Shaping an antibody around a terminal tryptophan

A tryptophan ends the target chain, offering a large aromatic ring and an NH that can donate a hydrogen bond. The target is a DUF4258 domain-containing protein from the DPANN group, possibly just one domain of it, and the binder is an antibody Fv. All structures and binding changes here come from computer prediction, with nothing measured at the bench.

Target: MALKIRYSKYAREQMVLRGITEREVEEGIRKGIKQFQPPNKILSEYSYYTVVYKKIKDTCFVITIKPRW

Starting binder: VH: QVQLQESGAEVMKPGASVKISCKATGYTLTGGNMEWVKQRPGHGLEWIGEIHLENGRTYYNEKFKGKATFTADTSSNTAYMQLSSLTSEDSAVYYCARALMGNAYWGQGTTLTVSS VL: DIELTQSPATLSVTPGDSVSLSCRASQSVRNYLHWYQQKSHESPRLLIKYANQLMSGIPSRFSGSGSGTDFTLSINSVETEDFGMYFCQQFYTRIVTFGGGTKLEIK

Predicted starting complex, target first:
Amino acid sequence: MALKIRYSKYAREQMVLRGITEREVEEGIRKGIKQFQPPNKILSEYSYYTVVYKKIKDTCFVITIKPRW
Amino acid sequence: QVQLQESGAEVMKPGASVKISCKATGYTLTGGNMEWVKQRPGHGLEWIGEIHLENGRTYYNEKFKGKATFTADTSSNTAYMQLSSLTSEDSAVYYCARALMGNAYWGQGTTLTVSS
Amino acid sequence: DIELTQSPATLSVTPGDSVSLSCRASQSVRNYLHWYQQKSHESPRLLIKYANQLMSGIPSRFSGSGSGTDFTLSINSVETEDFGMYFCQQFYTRIVTFGGGTKLEIK
């Protein structure tokens, strides 16, 4: 099942900085351990990174990528 | 609650190989890594690398490539580190560690002594 | 790799003294730095996460400050149970590194 994913400018910059591909972001969203951060952020902790996103209807909007630890 | 239980102390001869285990309890293997760390007196803590517990992907500190090999068995919730071609410089305490939900969990450490 | 330099290597103090331990990174790690305590024959214990967030169950006499390259762990009025090793850890990059440690010992 394909995810609809959009990226903020900041998220794209963090992906370049950390060498993280769109495929890796999708994998992180699908498989990461989820935490909800009110009002609408989801943190998905996966591998060596955390995907920070929010859901807008059927789309995951990626806000940033953080290191994990 | 998460606990990491490592295998017991080992005494080995130079040139041998050893496999250290780290069993996780209190969580199922999901979306995260197991980390491995070496500690020698006078050399502090050194990160060896990590293995993703679900998909088996590994990433090694360059210093330990060829020395350490990580594997995992999801059915037993256990990670392994094999150290090959042992020398006296491999004598250390080895930790497994897990970062999860804003915390860092550490095994009790496995003491490895390599002597002739 | 990002090098972490801790100073001093050893602090000899009397209980009741207040101390500061330094950790300096060779390049910015933003706030992706943890502080650990390690007593003899024990595993590292996470004290402070993300430079300045005190872990639950850690006494309030411990605090952390700094960002980027310069970080400080402060202990206000050292108690006898505080003696041991203190390490900083950066995880800004995928290759994790640790400082060489500061030994806090009784004078």

Numbering runs sequentially along each chain. Each mutant is built on and compared with the incumbent, the best design so far.

Problem: Heavy-chain G31 and N55 hydrogen-bond to target S47 and Y46, heavy-chain R98 sits near the like-charged target R68, and light-chain R94 rests on target Y48. What follows from heavy-chain G31L+N55H+R98F with light-chain R94F?

Solution: Predicted affinity falls sharply. The mutant has no reliable pose, so no single mutation can be blamed.

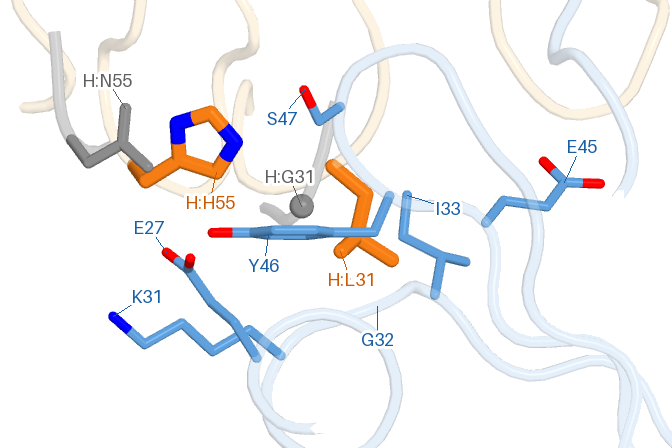
Heavy-chain N55H and G31L, overlaid on the earlier pose near target Y46 and S47, with old side chains gray, new ones orange and the target blue. The close-ups each come from a single predicted structure, whose polar contacts are dashed; a bond that most other predictions lack is treated as absent in the text.

Problem: Heavy-chain G31 pairs backbones with target S47, which heavy-chain N33 also touches. How does G31S+N33Y fare?

Solution: It is far inferior by the score, and its placement is uncertain. Tyrosine may crowd this target loop, though the serine could also contribute.

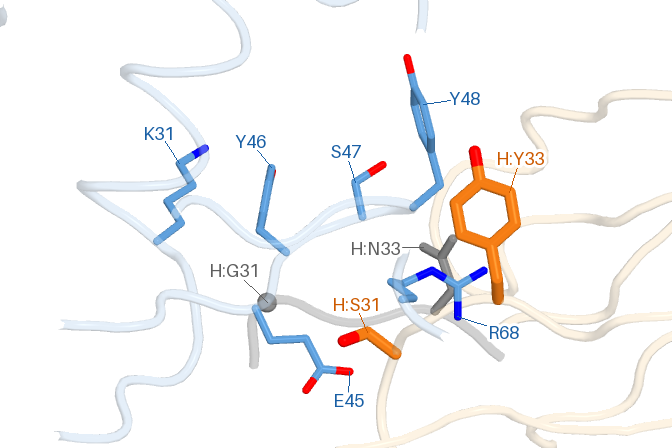
Heavy-chain N33Y and G31S near target Y46, S47 and Y48.

Problem: Heavy-chain N55 hydrogen-bonds to target Y46, and light-chain F91 lies against target P67 and W69. What about heavy-chain N55W with light-chain F91V?

Solution: The modelled interaction gets much weaker, with no dependable pose. Losing either the polar amide or the aromatic ring could be responsible.

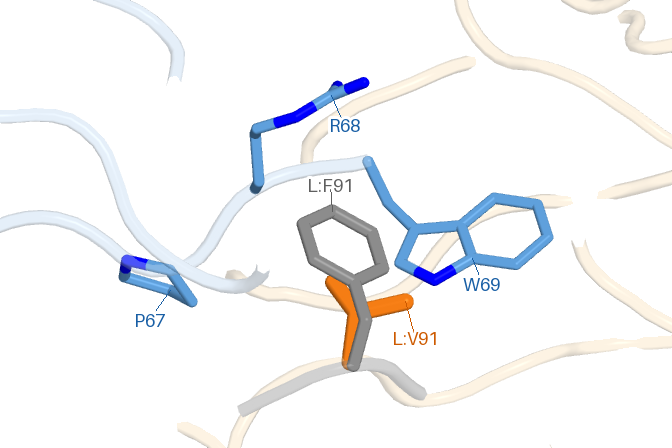
Light-chain F91V, overlaid on the earlier pose beside target P67, R68 and W69.

Problem: Heavy-chain A99 touches target W69 and makes a backbone hydrogen bond to target R68. What does A99P do?

Solution: Predicted affinity holds about level, and the incumbent stays. Proline contacts both residues without the hydrogen bond, while heavy-chain E35 gains a salt bridge to target R68. These changes may cancel.

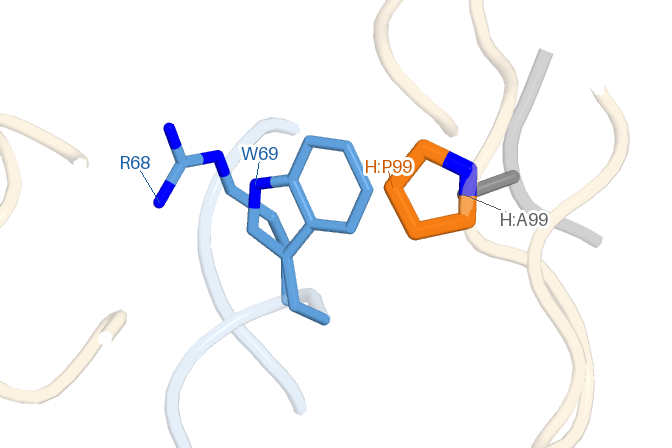
Heavy-chain A99P beside target R68 and W69.

Problem: What happens with light-chain F91N alone, replacing the ring that meets target P67 and W69?

Solution: Predicted affinity drops steeply, and the pose becomes unreliable. A polar amide probably makes a poor substitute against these largely nonpolar rings.

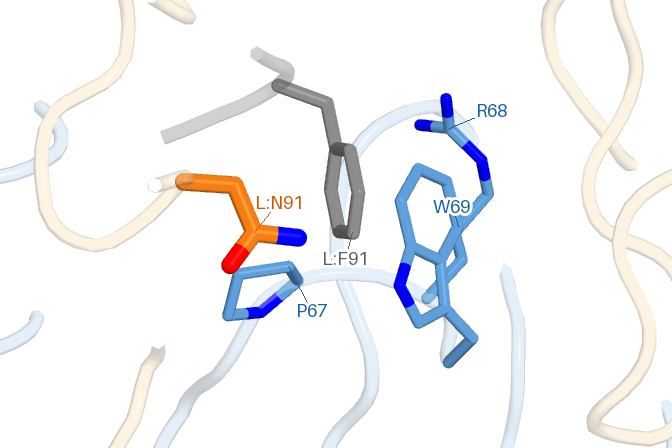
Light-chain F91N beside target P67, R68 and W69.

Problem: Next to light-chain F91 and its contacts with target P67 and W69, light-chain Y92 hydrogen-bonds through its backbone to target R18. How does F91G+Y92D compare?

Solution: This mutant is inferior by the score, with no trustworthy pose. Removing both rings may leave too little surface against the target.

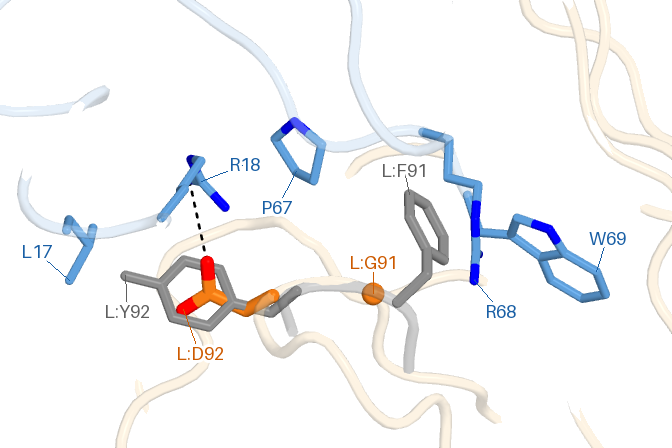
Light-chain Y92D and F91G near target R18, P67 and W69.

Problem: Heavy-chain H52 leans on target Y46 and S47. What comes of H52N?

Solution: Predicted affinity rises, giving a new incumbent. Asparagine only grazes those residues, but heavy-chain E54 reaches target K31, and heavy-chain A97 and W106 reach target W69. Heavy-chain R98 also escapes the charge of target R68. The smaller side chain may let the binder settle differently.

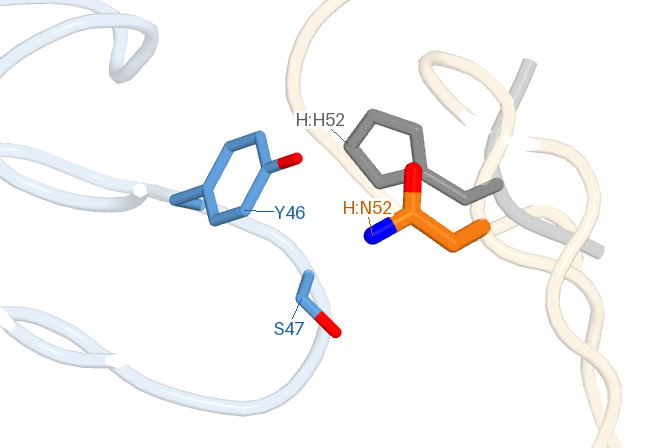
Heavy-chain H52N beside target Y46 and S47.

Problem: Heavy-chain G32 skims target S47 and R68, and heavy-chain M101 meets target Q35 and E45. Light-chain F91 touches target P67, R68 and W69, the last shared with light-chain V96. What about heavy-chain G32H+M101W with light-chain F91G+V96W?

Solution: The modelled interaction gets stronger, and all four mutations carry forward. Heavy-chain H32 hydrogen-bonds to target E45 and contacts target I33 and R68, while heavy-chain W101 covers I33. Light-chain G91 makes little contact, but light-chain W96 lies against target W69. That new ring may compensate for the lost phenylalanine, although no mutation is tested separately.

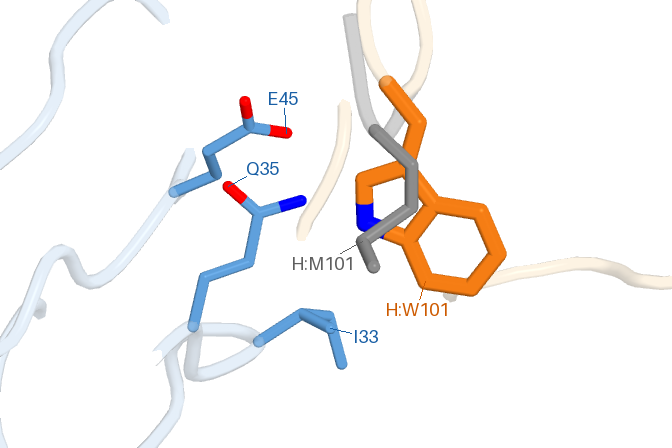
Heavy-chain M101W near target I33, Q35 and E45.

Problem: Heavy-chain E54 contacts target K31, and heavy-chain N103 brushes target W69. How does E54R+N103P do?

Solution: Down goes predicted affinity, by a wide margin. Proline gains contact with target W69, but arginine hardly reaches target K31, and heavy-chain H32 loses its hold on target E45 and R68. Repulsion between arginine and lysine is one plausible cause, and a loop stiffened by proline another.

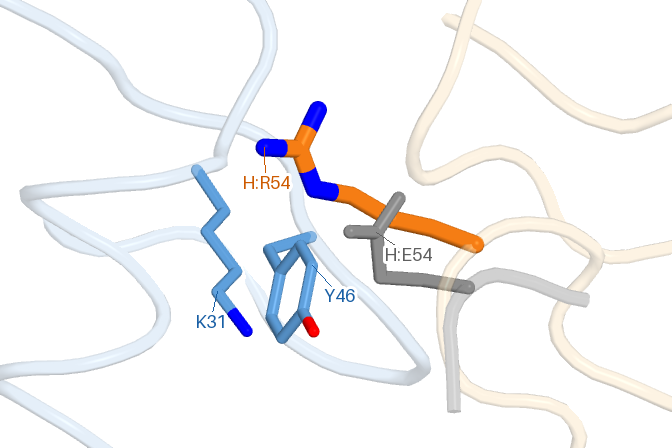
Heavy-chain E54R near target K31 and Y46.

Problem: Light-chain Y32, Y50 and Y92 together cover target R18, P67 and W69, while light-chain G91 just skirts the latter two. What results from Y32N+Y50S+G91A+Y92I?

Solution: The mutant is far inferior by the score. Serine hydrogen-bonds to the backbone of target W69 and isoleucine keeps the backbone bond to target R18, but the tyrosines' packing largely disappears. Heavy-chain H32 again loses its bond to target E45. Shedding so much aromatic surface probably unseats the interface.

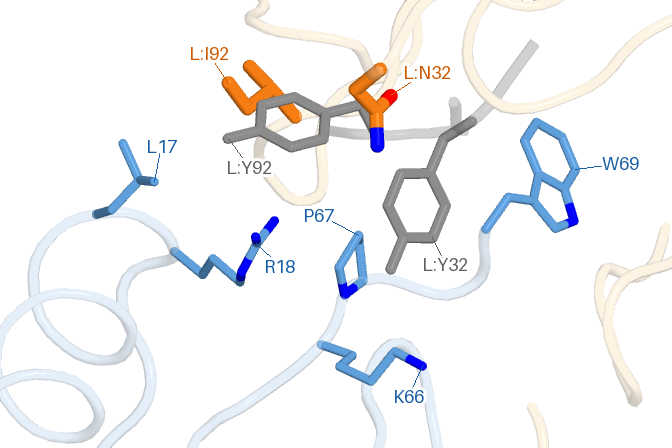
Light-chain Y92I and Y32N near target R18, P67 and W69.

Problem: Heavy-chain R57 forms a salt bridge with target E27, and light-chain Y92 contacts target R18 and P67. What about heavy-chain R57K with light-chain Y92W?

Solution: The score hardly moves, so neither is kept. Lysine finds no lasting partner, while tryptophan retains the P67 contact and the backbone bond to R18. The salt bridge seems dispensable in this combination.

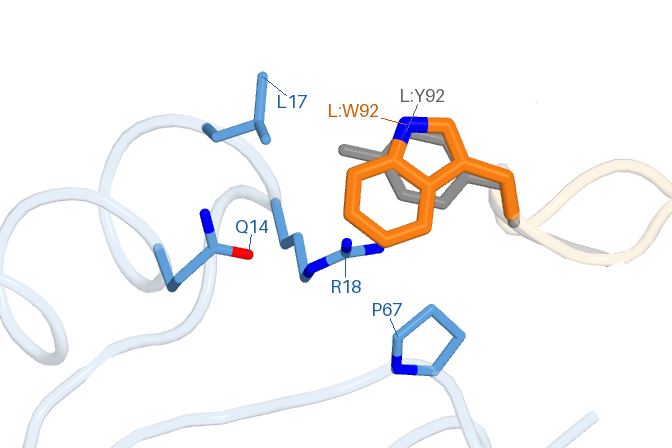
Light-chain Y92W near target R18 and P67.

Problem: Heavy-chain L29 touches target I33, heavy-chain G31 bonds to target S47, and heavy-chain A99 meets target R68 and W69. Light-chain R30 grazes target Y10. How does heavy-chain L29S+G31A+A99V with light-chain R30G fare?

Solution: It is superior by the score and becomes the incumbent. Alanine keeps the S47 backbone bond and adds contact with target I33 and Y46. Serine still touches I33, valine rests on W69, and glycine has no steady partner. The added methyl at heavy-chain 31 may fill a small gap, but the credit belongs to the set.

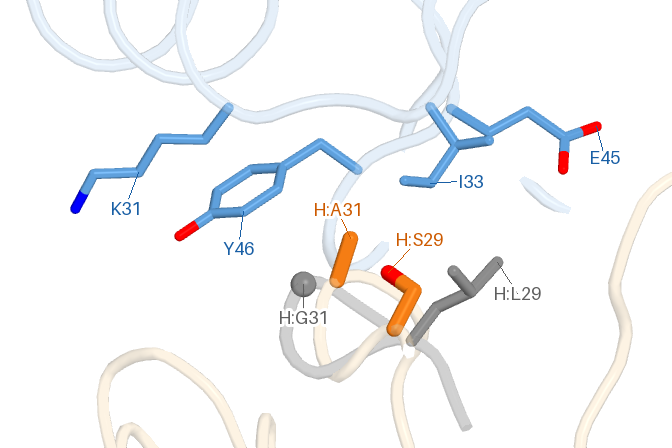
Heavy-chain G31A and L29S near target I33 and Y46.

Problem: Heavy-chain L53 makes no lasting target contact, and heavy-chain L100 only brushes target E45. What does L53P+L100I change?

Solution: Predicted affinity rises, and both mutations are kept. Neither new side chain engages the target much, so direct contacts do not explain the gain. Heavy-chain N52 now hydrogen-bonds to target Y46, perhaps reflecting a reshaped loop.

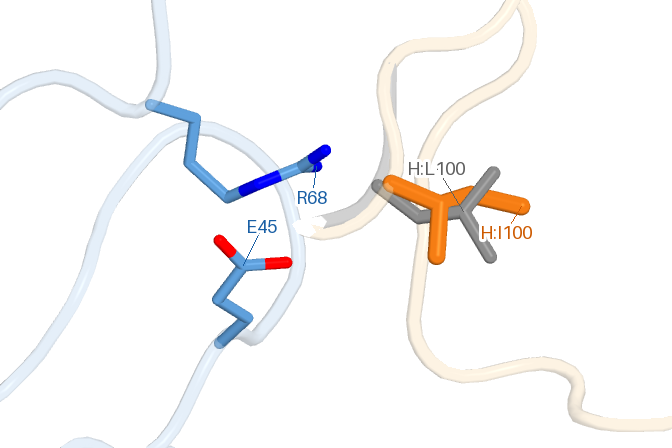
Heavy-chain L100I near target E45 and R68.

Problem: Light-chain K49, a framework residue, lies against target W69. What is the effect of K49S?

Solution: The modelled interaction is essentially unchanged, and lysine stays. Serine also touches W69, suggesting that neither length nor charge is crucial here.

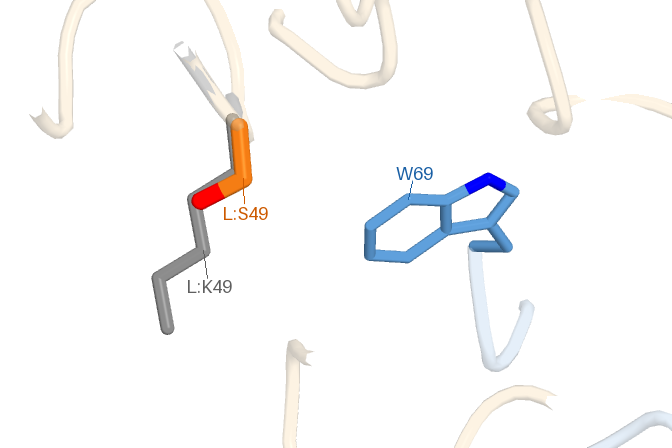
Light-chain K49S beside target W69.

Problem: Heavy-chain N52 hydrogen-bonds to target Y46. How does N52L compare?

Solution: It is roughly even by the score and is not adopted. Leucine trades the bond for packing against target Y46 and S47. Since both residues outdo the earlier histidine in their different backgrounds only indirectly, the safest inference is that this position accepts either an amide or a nonpolar side chain of similar size.

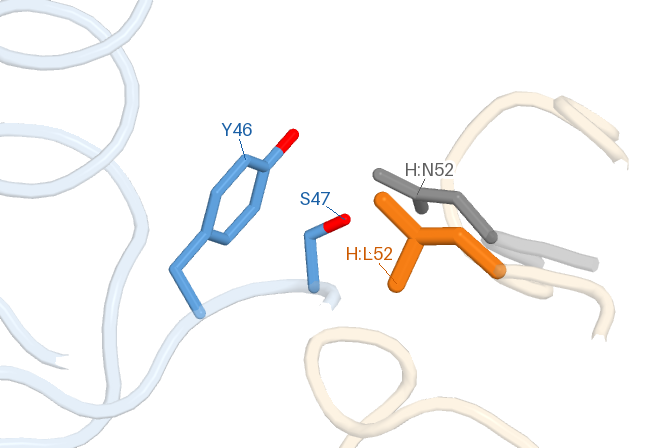
Heavy-chain N52L beside target Y46 and S47.

Problem: Light-chain Y32 spans target P67 and W69. What happens with Y32L?

Solution: Predicted affinity stays about the same, and the incumbent remains. Leucine keeps only the P67 contact, while heavy-chain N33 and N55 gain hydrogen bonds to target S47 and E27, possibly offsetting the loss.

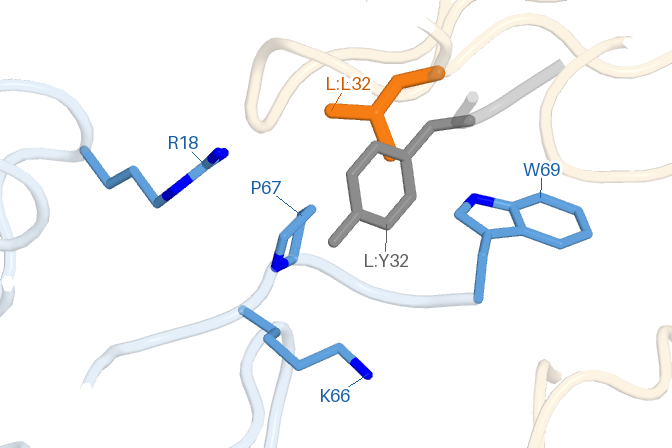
Light-chain Y32L near target P67 and W69.

The best design carries heavy-chain L29S+G31A+G32H+H52N+L53P+A99V+L100I+M101W and light-chain R30G+F91G+V96W. It is far superior to the start by the score, with a confidently predicted interface.

Final binder: VH: QVQLQESGAEVMKPGASVKISCKATGYTSTAHNMEWVKQRPGHGLEWIGEINPENGRTYYNEKFKGKATFTADTSSNTAYMQLSSLTSEDSAVYYCARVIWGNAYWGQGTTLTVSS VL: DIELTQSPATLSVTPGDSVSLSCRASQSVGNYLHWYQQKSHESPRLLIKYANQLMSGIPSRFSGSGSGTDFTLSINSVETEDFGMYFCQQGYTRIWTFGGGTKLEIK

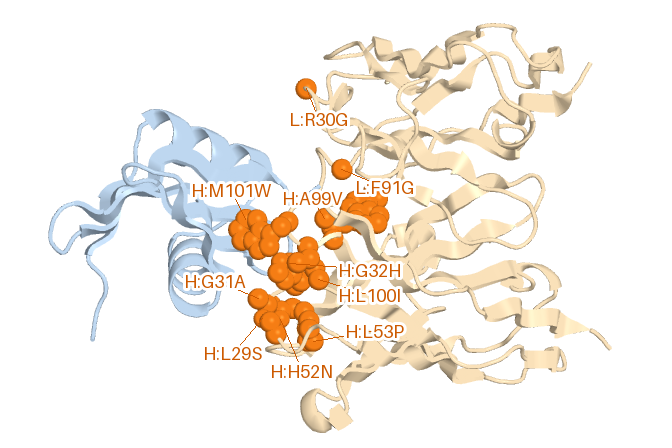
The final complex, with the target pale blue, the binder pale orange and side chains that differ from the start as orange spheres.

The predictions favor enclosing target W69 with aromatic and nonpolar side chains, including light-chain Y32, Y50 and W96 and heavy-chain V99, while light-chain H34, Y36 and Q89 supply hydrogen bonds. An aromatic at light-chain 92 suits the region around target R18 and P67.

Across target I33 to E45, they favor a broad ring at heavy-chain 101 and a histidine at heavy-chain 32 that bonds to E45, though these arrive together. Near target Y46 and S47, the preferred pattern is alanine at heavy-chain 31, asparagine at 33, and asparagine or leucine at 52, with an acidic heavy-chain 54 facing target K31.

The predictions argue against asparagine replacing light-chain F91 and against stripping several light-chain rings without replacement. On the weaker evidence of combined mutations, they also disfavor bulky replacements at heavy-chain 31, 33 and 55, and a positive charge opposite target K31.